# Mutating a nanobody against PqqD

A cysteine on one of the target's helices had three nanobody residues gathered around it in the starting complex. The target was PqqD, a pyrroloquinoline quinone biosynthesis protein from Planctomycetota.

Target sequence: MEINEDFVPATKECIELEELDDGCILYNTEKDEVHSLNITAASIWSCCDGKHSIKEIATIVEECFETRSKLVLEDVLIIVKDFIKKELLKP

Starting nanobody: EVQLVESGGGLVQPGGSLRLSCAASGFPFSIYWMSWVRQAPGKGLEWIGRILGSSYIDYNPSLESLVTISRDNSKNTLYLQMNSLRAEDTATYYCARGPRPRTSPGISGLDYWGQGTTVTVSS

Co-folded model of the target and the binder:
Amino acid sequence: MEINEDFVPATKECIELEELDDGCILYNTEKDEVHSLNITAASIWSCCDGKHSIKEIATIVEECFETRSKLVLEDVLIIVKDFIKKELLKP
Amino acid sequence: EVQLVESGGGLVQPGGSLRLSCAASGFPFSIYWMSWVRQAPGKGLEWIGRILGSSYIDYNPSLESLVTISRDNSKNTLYLQMNSLRAEDTATYYCARGPRPRTSPGISGLDYWGQGTTVTVSS
Repeated sequence: MEINEDFVPATKECIELEELDDGCILYNTEKDEVHSLNITAASIWSCCDGKHSIKEIATIVEECFETRSKLVLEDVLIIVKDFIKKELLKP
Repeated sequence: EVQLVESGGGLVQPGGSLRLSCAASGFPFSIYWMSWVRQAPGKGLEWIGRILGSSYIDYNPSLESLVTISRDNSKNTLYLQMNSLRAEDTATYYCARGPRPRTSPGISGLDYWGQGTTVTVSS
């Protein structure tokens, strides 16, 4: 699925989250699958609320990591595309 | 060692304003969700809101018009601005780390807490 900076991701309700010091664990109760997210991916996941676009999520990530890199938008796109591939987001 | 230290509490008259601070150390502050929570005397804990980065802020809807949460990541400091204070805002105010949205509801998931700073709104 092709997405761009205007896409607004929203997580499925069936995904359970466990906090770790350096990220989180997601459990997909529909697929019985576990996914480990590092701190960056966990932060992006937390912003996938159906209210923030990819562009807005990138701004929040830049604020968290105190950076103004063009690569942040690309990283958010890659990570959100991975969430889509893993069937973690609402259609 | 994670440490959270609140300051700025005190006695204030009704209608007044107050800015609370929370100094954070021992963890990479800028990448964590941070919350404010309060507890009025004899009452349960009331979650005020949380912030990630500078621009993602979730408020308790019943308090949203009364408070403003902000942070300065260069100073590892979380802030709570309170305006138009009333006697019912008398409480101990805590900063705490977490929780991410869509984890357990309420104050569950707050793993480190400060000692609190007391605000008394009284004539």

Every structure here was computed, and every verdict on binding came from a predicted interface, with nothing measured. Numbering runs sequentially along each chain and follows no antibody scheme.

That cysteine was Cys64, and its partners were the binder's Ser30 and Ile31 in CDR1 and Leu52 in CDR2. CDR2 also reached target Glu63 and Asp49, while Arg100 in CDR3 formed a salt bridge with target Glu19. Each round mutated the parent sequence, meaning the best nanobody so far, and was judged against it.

## Round 1: Pro101 to Phe

As a result of changing Pro101 to Phe in CDR3, predicted affinity increased. The proline had only grazed target Ser46. The phenylalanine packed against target Leu17, Glu19, Gly23, Ala42 and Ser43, and its backbone hydrogen-bonded to Glu19. The pose shifted, and binder Arg100 traded hydrogen bonds at target Ala42 and Ser46 for the backbone of Leu20 and Asp21. The ring probably filled space between strand and helix that proline had left empty. This variant became the parent sequence.

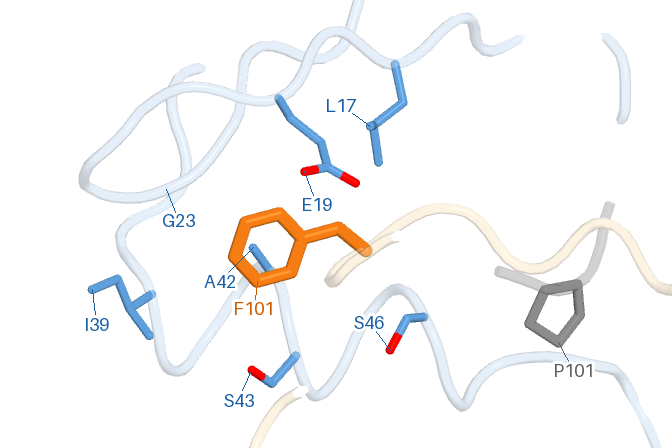
Pro101 (gray) to Phe (orange), with the old binder laid onto the new pose and target residues including Leu17, Glu19 and Ala42 in blue. Here and below, any dashes link polar atoms that lie close in one sampled model; the text goes by what most predictions agree on, which may be fewer bonds.

## Round 2: Ser55 to Lys

Ser55 to Lys in CDR2 was predicted to be a severe impairment. The serine had hydrogen-bonded to target Glu63 through both backbone and side chain, whereas the lysine merely brushed target His52 and Ile60. Binder Ser54 picked up a bond to Glu63, apparently too little to compensate. A short, well-placed hydroxyl seemed to suit this glutamate better than a positive charge on a long chain, and Ser55 stayed.

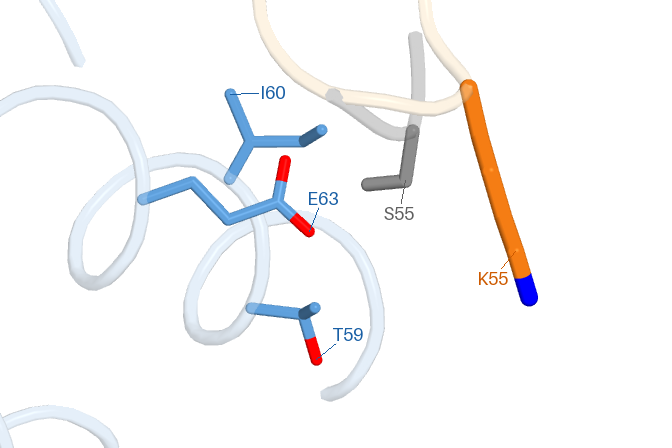
Ser55 to Lys, beside target Thr59, Ile60 and Glu63.

## Round 3: Leu52 to Arg, Ser54 to Asp, Pro99 to Asn

The computed effect of Leu52 to Arg, Ser54 to Asp and Pro99 to Asn was strongly detrimental, and none was kept. Leu52 had rested on target Ile60 and Cys64, Ser54 had engaged target Glu63, and Pro99 in CDR3 had lightly touched target Glu19. No reliable pose emerged. A charge on a nonpolar patch, or an acid beside a glutamate, could have been responsible, but the mutations could not be separated.

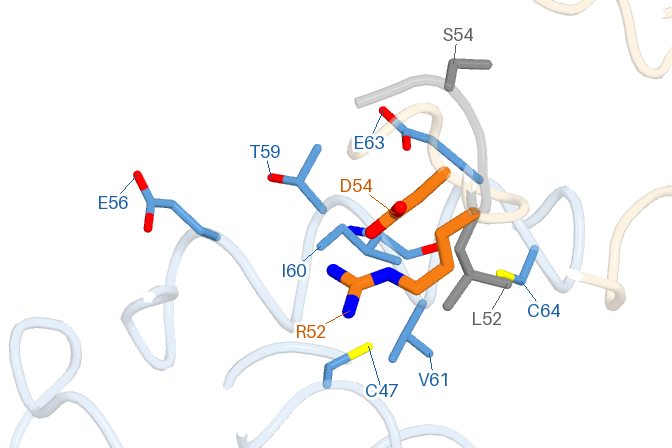
Leu52 to Arg and Ser54 to Asp, laid onto the earlier pose near target Ile60, Glu63 and Cys64.

## Round 4: Arg102 to Trp

The Arg102 to Trp variant was expected to bind less avidly than the parent sequence. This CDR3 arginine had lain against target Leu17 and bonded to its backbone. The tryptophan settled on target Gly23, Ile39, Ala42 and Ser43, and in the shifted pose binder Phe101 reached target Cys64 and Phe65. The two rings may have competed for one surface. Arg102 was retained.

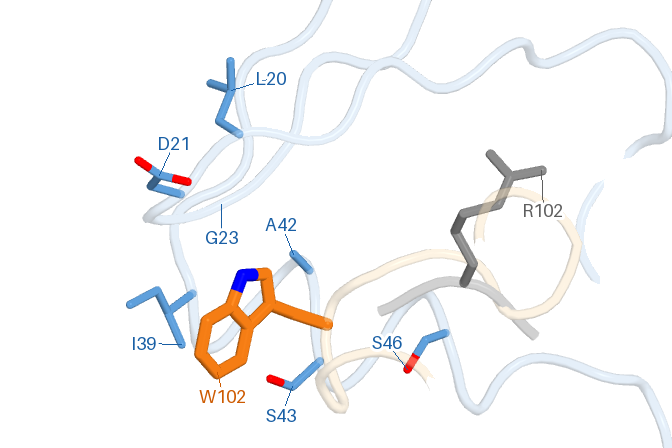
Arg102 to Trp, with the old binder laid onto the new pose, near target Gly23, Ile39, Ala42 and Ser43.

## Round 5: Ser54 to Asn

According to the model, Ser54 to Asn likely had no effect on binding. Both residues packed against target Glu63 and bonded to it through their backbone, an interaction that many side chains could support. Binder Tyr56 lost its packing on target Asp49 at no evident cost. The parent sequence stood.

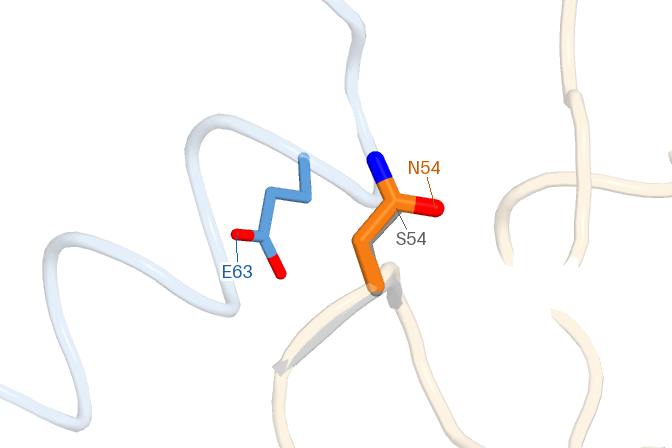
Ser54 to Asn, next to target Glu63.

## Round 6: Ser55 to Lys, Arg100 to Glu, Thr103 to Gln

With Ser55 to Lys, Arg100 to Glu and Thr103 to Gln, predicted affinity fell steeply, and the binder could not be placed with confidence. Lys55 had already fared badly alone. Glu100 would also put an acid where arginine had paired with target Glu19, while Gln103 replaced a threonine resting on target Ser46. Charge repulsion may have added to the damage. All three were dropped.

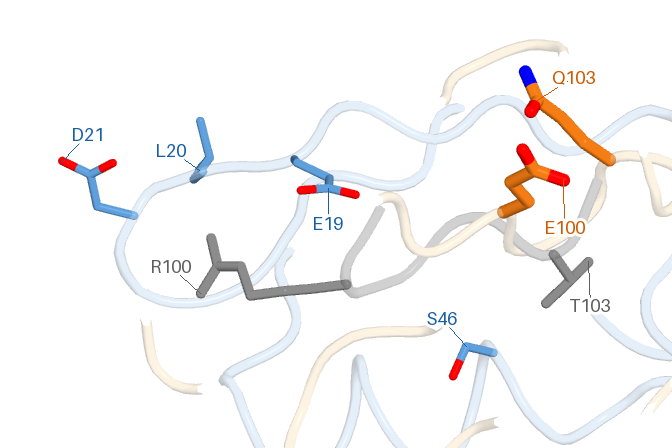
Arg100 to Glu and Thr103 to Gln, laid onto the earlier pose with target Glu19, Leu20, Asp21 and Ser46.

## Round 7: Trp33 to Tyr, Ser54 to Ile, Tyr56 to Leu

Together, Trp33 to Tyr, Ser54 to Ile and Tyr56 to Leu were modelled as a probable improvement. Position 33 in CDR1 still only skimmed target Ser46. Ile54 gave up target Glu63, and Leu56 kept target Cys47 and Ile60 but lost Asp49 and His52. The pose shifted, bringing binder Asp58 into a salt bridge with target Lys51, though also near the like charge of Asp49. These mixed changes did not single out a cause. All three mutations entered the parent sequence.

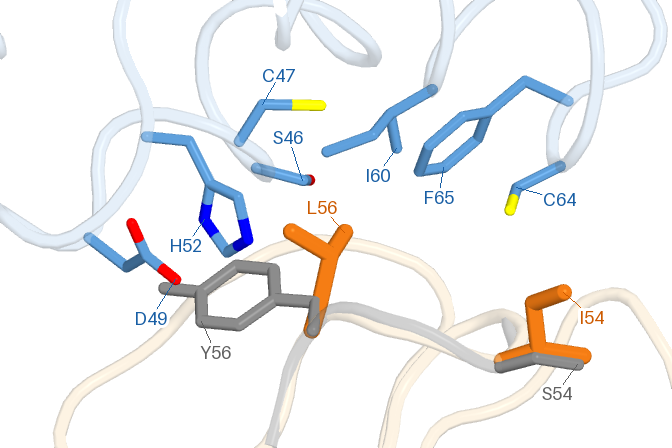
Tyr56 to Leu and Ser54 to Ile, with the old binder laid onto the new pose, near target Cys47, Ile60 and Cys64.

## Round 8: Leu56 to Tyr

The effect of returning Leu56 to Tyr was predicted to be highly detrimental. The tyrosine regained packing on target Asp49 and His52 and its hydrogen bond to Asp49, and CDR1 recovered contacts with target Cys64. Binder Asp58 lost its salt bridge, and binder Thr103 left target Leu17. With so much regained, the contacts did not explain so large a drop. Leu56 was carried forward.

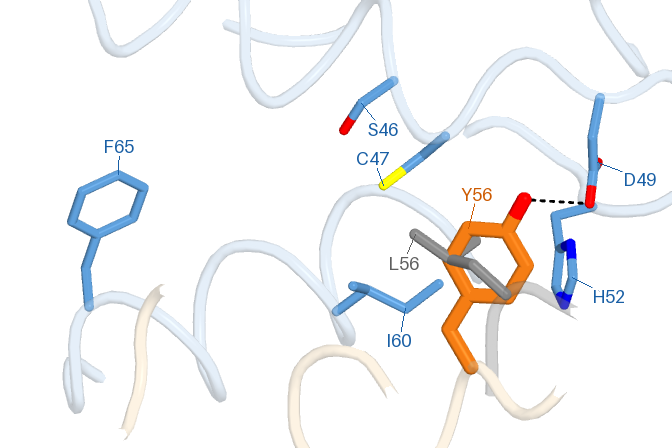
Leu56 to Tyr, among target Cys47, Asp49, His52 and Ile60.

## Round 9: Leu52 to Gly

The Leu52 to Gly variant was expected to bind far less avidly than the parent sequence, and it was set aside. In this background the leucine had made only glancing contact with target Ser46 and Phe65, yet without it no convincing complex formed. Perhaps the side chain supported the shape of CDR2, which a flexible glycine would loosen.

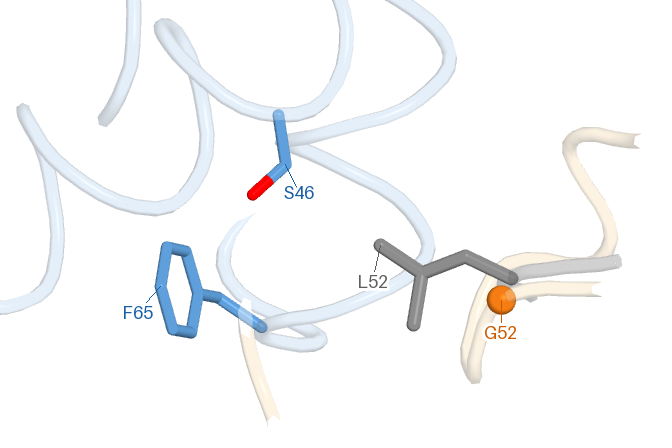
Leu52 to Gly, with target Ser46 and Phe65.

## Round 10: Leu52 to Glu, Asp58 to Trp, Phe101 to Ile

By the model's account, Leu52 to Glu, Asp58 to Trp and Phe101 to Ile likely diminished binding greatly, leaving the pose uncertain. The mutations added an acid facing an already acidic site, removed the partner of target Lys51, and replaced the ring on target Leu17 and Ala42 with a smaller, branched group. Any of these could have hurt, and none was adopted.

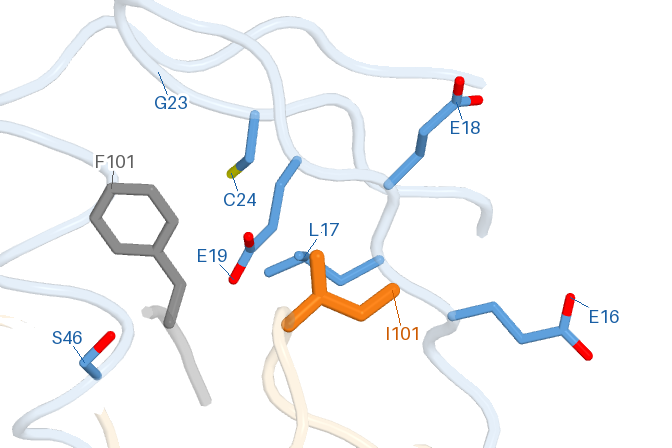
Phe101 to Ile, laid onto the earlier pose by target Leu17, Glu19 and Gly23.

## Round 11: Tyr33 to Phe

On changing Tyr33 to Phe, computed affinity rose. Either ring scarcely reached target Ser46, so removing the hydroxyl presumably acted indirectly. Binder Ser30 regained its bond to the backbone of target Cys64 and packed against Glu66, and binder Ile31 met target Phe65. Better seating of CDR1 may have outweighed losses in CDR3, including the backbone bond from Phe101 to target Glu19. Phe33 joined the parent sequence.

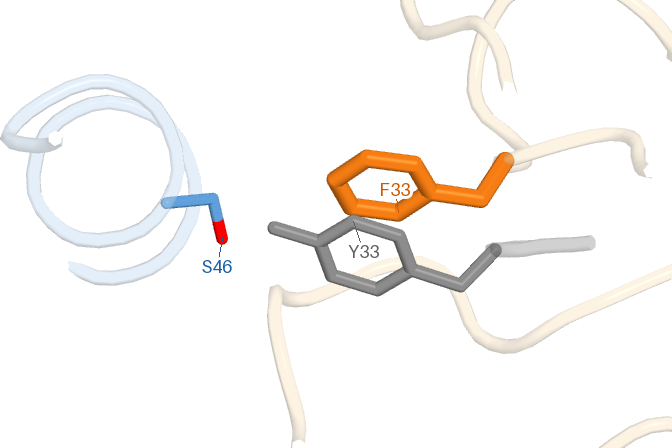
Tyr33 to Phe, near target Ser46.

## Round 12: Arg100 to Gly, Phe101 to Pro

Arg100 to Gly with Phe101 to Pro amounted to a major predicted impairment, with no trustworthy pose. Glycine could not supply the arginine's salt bridge to target Glu19 or its bonds to the backbone of Leu20 and Asp21, and proline removed the ring lying between target strand and helix. CDR3 had probably lost its main grip. The parent sequence was unchanged.

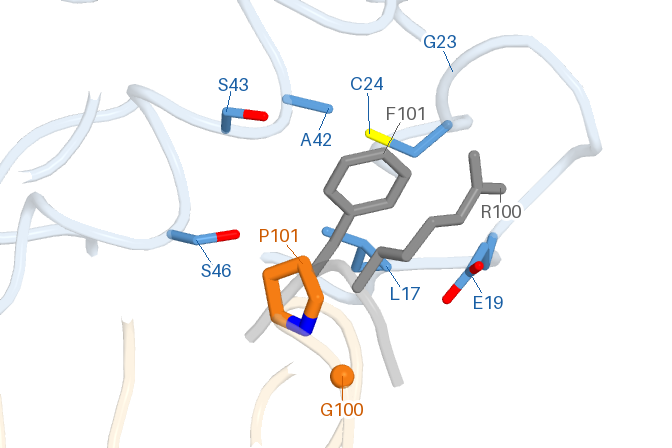
Phe101 to Pro and Arg100 to Gly, laid onto the earlier pose with target Leu17, Glu19 and Ala42.

## Round 13: Ile31 to Glu, Phe101 to Thr

The expected effect of Ile31 to Glu and Phe101 to Thr was severely detrimental, and the model found no dependable placement. Ile31 had covered target Cys64 and Phe65, while Phe101 had occupied the patch around target Leu17 and Ala42. Putting polar groups on both largely nonpolar surfaces plausibly cost packing, though the share of each was unknown. Neither mutation was kept.

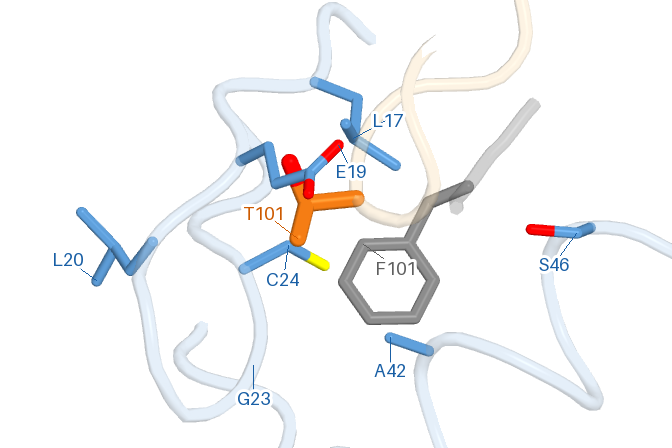
Phe101 to Thr, laid onto the earlier pose near target Leu17, Gly23 and Ala42.

## Round 14: Leu52 to Gln, Leu56 to Tyr

The variant with Leu52 to Gln and Leu56 to Tyr was predicted to bind more avidly than the parent sequence, and replaced it. Gln52 lay against target Cys64 as the leucine had. Tyr56 kept the packing on target Cys47, His52 and Ile60 and added a hydrogen bond to Asp49, while binder Asp58 no longer crowded that acid. The same tyrosine had done poorly in round 8, so its value seemed to depend on binder Gln52, Phe33 or both.

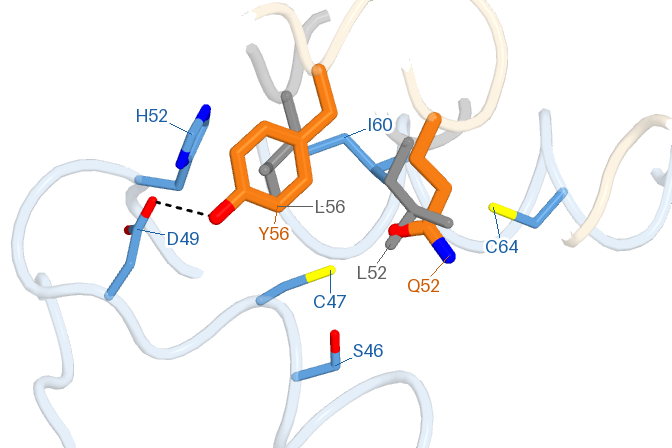
Leu56 to Tyr and Leu52 to Gln, with target Cys47, Asp49, His52, Ile60 and Cys64.

## Round 15: Tyr56 to Leu

From what the model said, Tyr56 to Leu likely weakened binding a great deal. The leucine held target Cys47 and Ile60 but lost His52 and the bond to Asp49, and CDR1 lost contacts with target Cys64. Binder Asp58 paired with target Lys51 but again approached Asp49. Gln52 alone therefore did not account for the previous gain, and Tyr56 stayed.

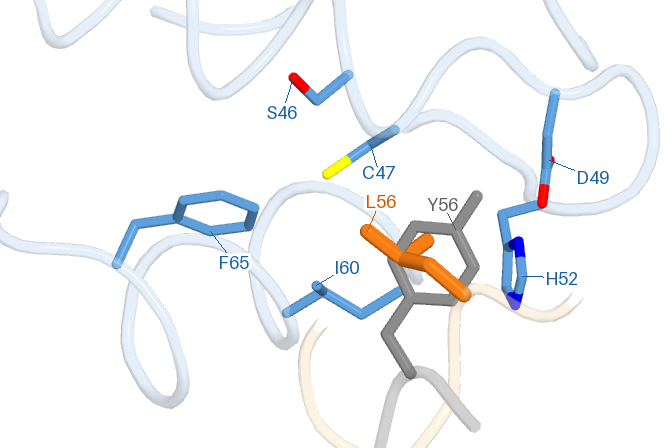
Tyr56 to Leu, beside target Cys47, Asp49, His52 and Ile60.

## Round 16: Tyr56 to Leu, Arg100 to Leu, Phe101 to Pro

As a result of Tyr56 to Leu, Arg100 to Leu and Phe101 to Pro, modelled affinity dropped sharply, and no pose was credible. Leu56 had just proved costly by itself. Removing the charge facing target Glu19 and the ring beside it probably compounded that loss. The variant was discarded.

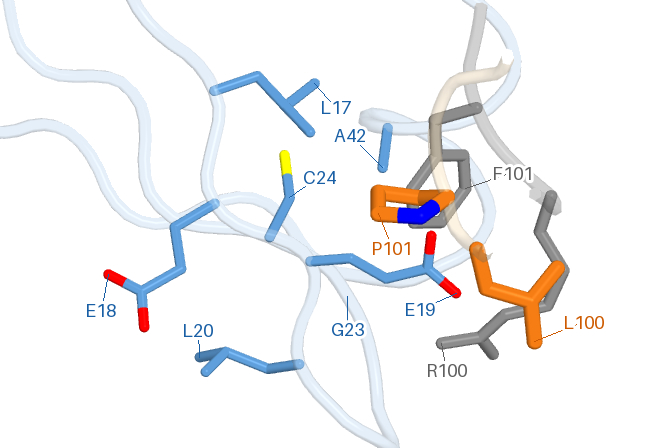
Phe101 to Pro and Arg100 to Leu, laid onto the earlier pose by target Leu17, Glu19 and Leu20.

## Round 17: Tyr56 to Phe

Tyr56 to Phe came out as a probable wash for predicted binding. The phenylalanine packed against target Cys47, Asp49, His52 and Ile60 without the hydrogen bond to Asp49. Set beside the leucine result, this suggested that the aromatic ring mattered more than its hydroxyl in this background. The parent sequence kept its tyrosine.

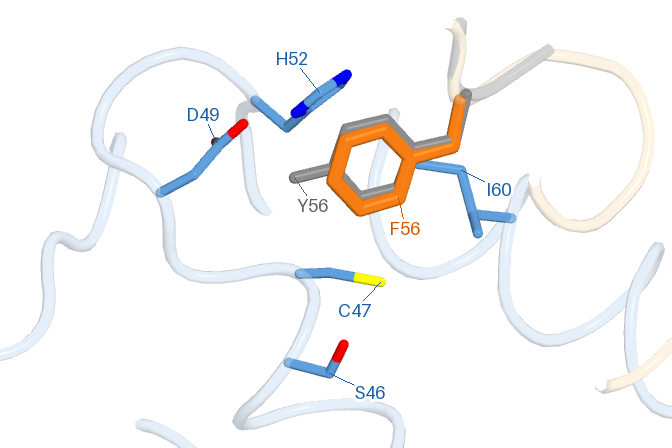
Tyr56 to Phe, among target Cys47, Asp49, His52 and Ile60.

## Round 18: Tyr56 to Phe, Phe101 to Leu, Arg102 to Tyr

The computed effect of Tyr56 to Phe, Phe101 to Leu and Arg102 to Tyr was heavily detrimental, with the pose unresolved. Phe56 had been tolerated alone, which pointed toward the CDR3 pair. Leucine offered less flat surface than Phe101, and tyrosine was unlikely to reproduce the bonds from Arg102 to target Thr11 and the backbone of Ser46 and Cys48. None was carried forward.

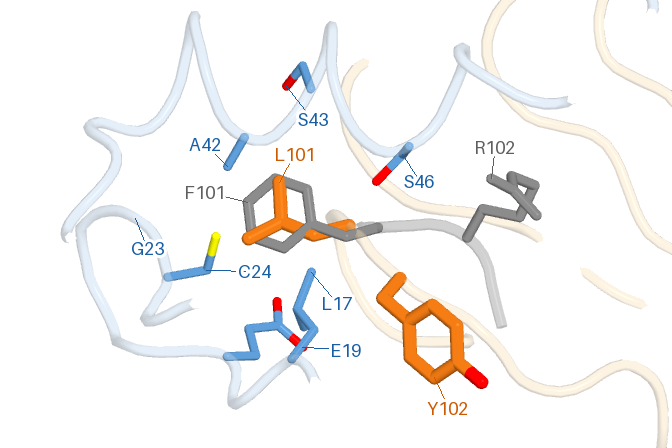
Phe101 to Leu and Arg102 to Tyr, with target Leu17, Ala42 and Ser46.

## Round 19: Ser55 to Tyr

The Ser55 to Tyr variant was expected to bind much less avidly than the parent sequence, and it gave no reliable complex. Tyrosine has a hydroxyl too, but probably carried it too far from the backbone to repeat the serine's hold on target Glu63. As with lysine, a long side chain seemed a poor fit, so Ser55 remained.

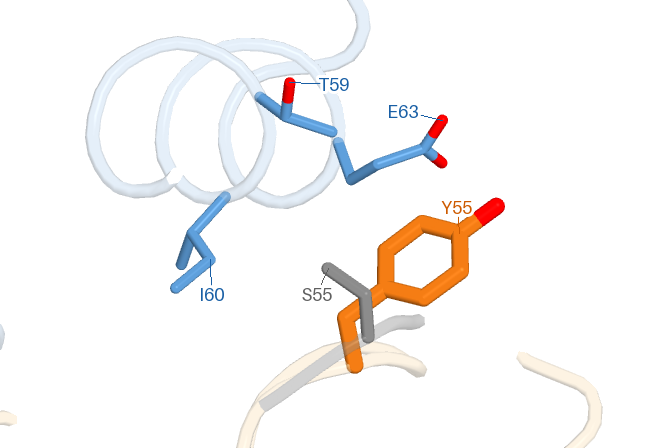
Ser55 to Tyr, near target Thr59, Ile60 and Glu63.

## The best design and what the target favored

The round 14 design ranked highest, with a confidently modelled interface and predicted binding far better than the start's. It differed from the start by Trp33 to Phe, Leu52 to Gln, Ser54 to Ile and Pro101 to Phe.

Final nanobody: EVQLVESGGGLVQPGGSLRLSCAASGFPFSIYFMSWVRQAPGKGLEWIGRIQGISYIDYNPSLESLVTISRDNSKNTLYLQMNSLRAEDTATYYCARGPRFRTSPGISGLDYWGQGTTVTVSS

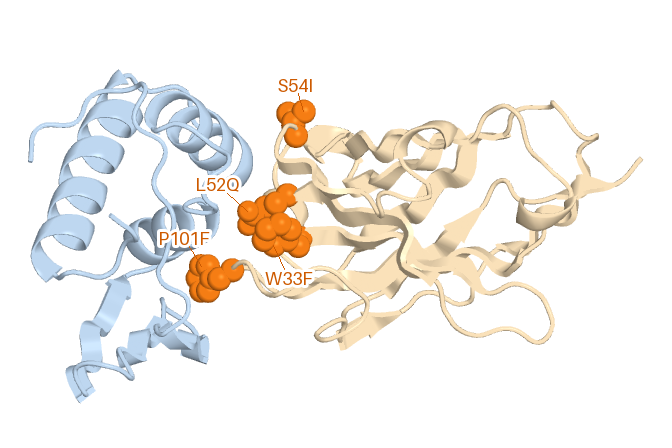
The whole final complex, with the target pale blue, the binder pale orange and side chains that differ from the start as orange spheres.

In CDR3, the predictions favored an aromatic ring between two arginines. Phe101 spanned the target's strand residues Leu17, Glu19 and Cys24 and its helical Ala42, Ser43 and Ser46. Arg100 paired with target Glu19, and Arg102 bonded to target Thr11 and nearby backbone.

In CDR2, they favored a small serine at 55 to bond with target Glu63 and, once Phe33 and Gln52 were present, Tyr or Phe at 56 against target Cys47, His52 and Ile60. Binder position 52 worked with Leu or Gln, depending on its neighbors, and 54 was more permissive. In CDR1, Ser30 and a nonpolar Ile31 covered the surface around target Cys64, and Phe outranked Tyr at 33.

The predictions argued against long side chains at 55, glycine at 52, tryptophan at 102 and loss of the ring at 101. New acids at 31, 52, 54 or 100 also fared badly, though only combinations were tried. Position 56 called for the most care, since the preference between leucine and tyrosine reversed with the residues around it.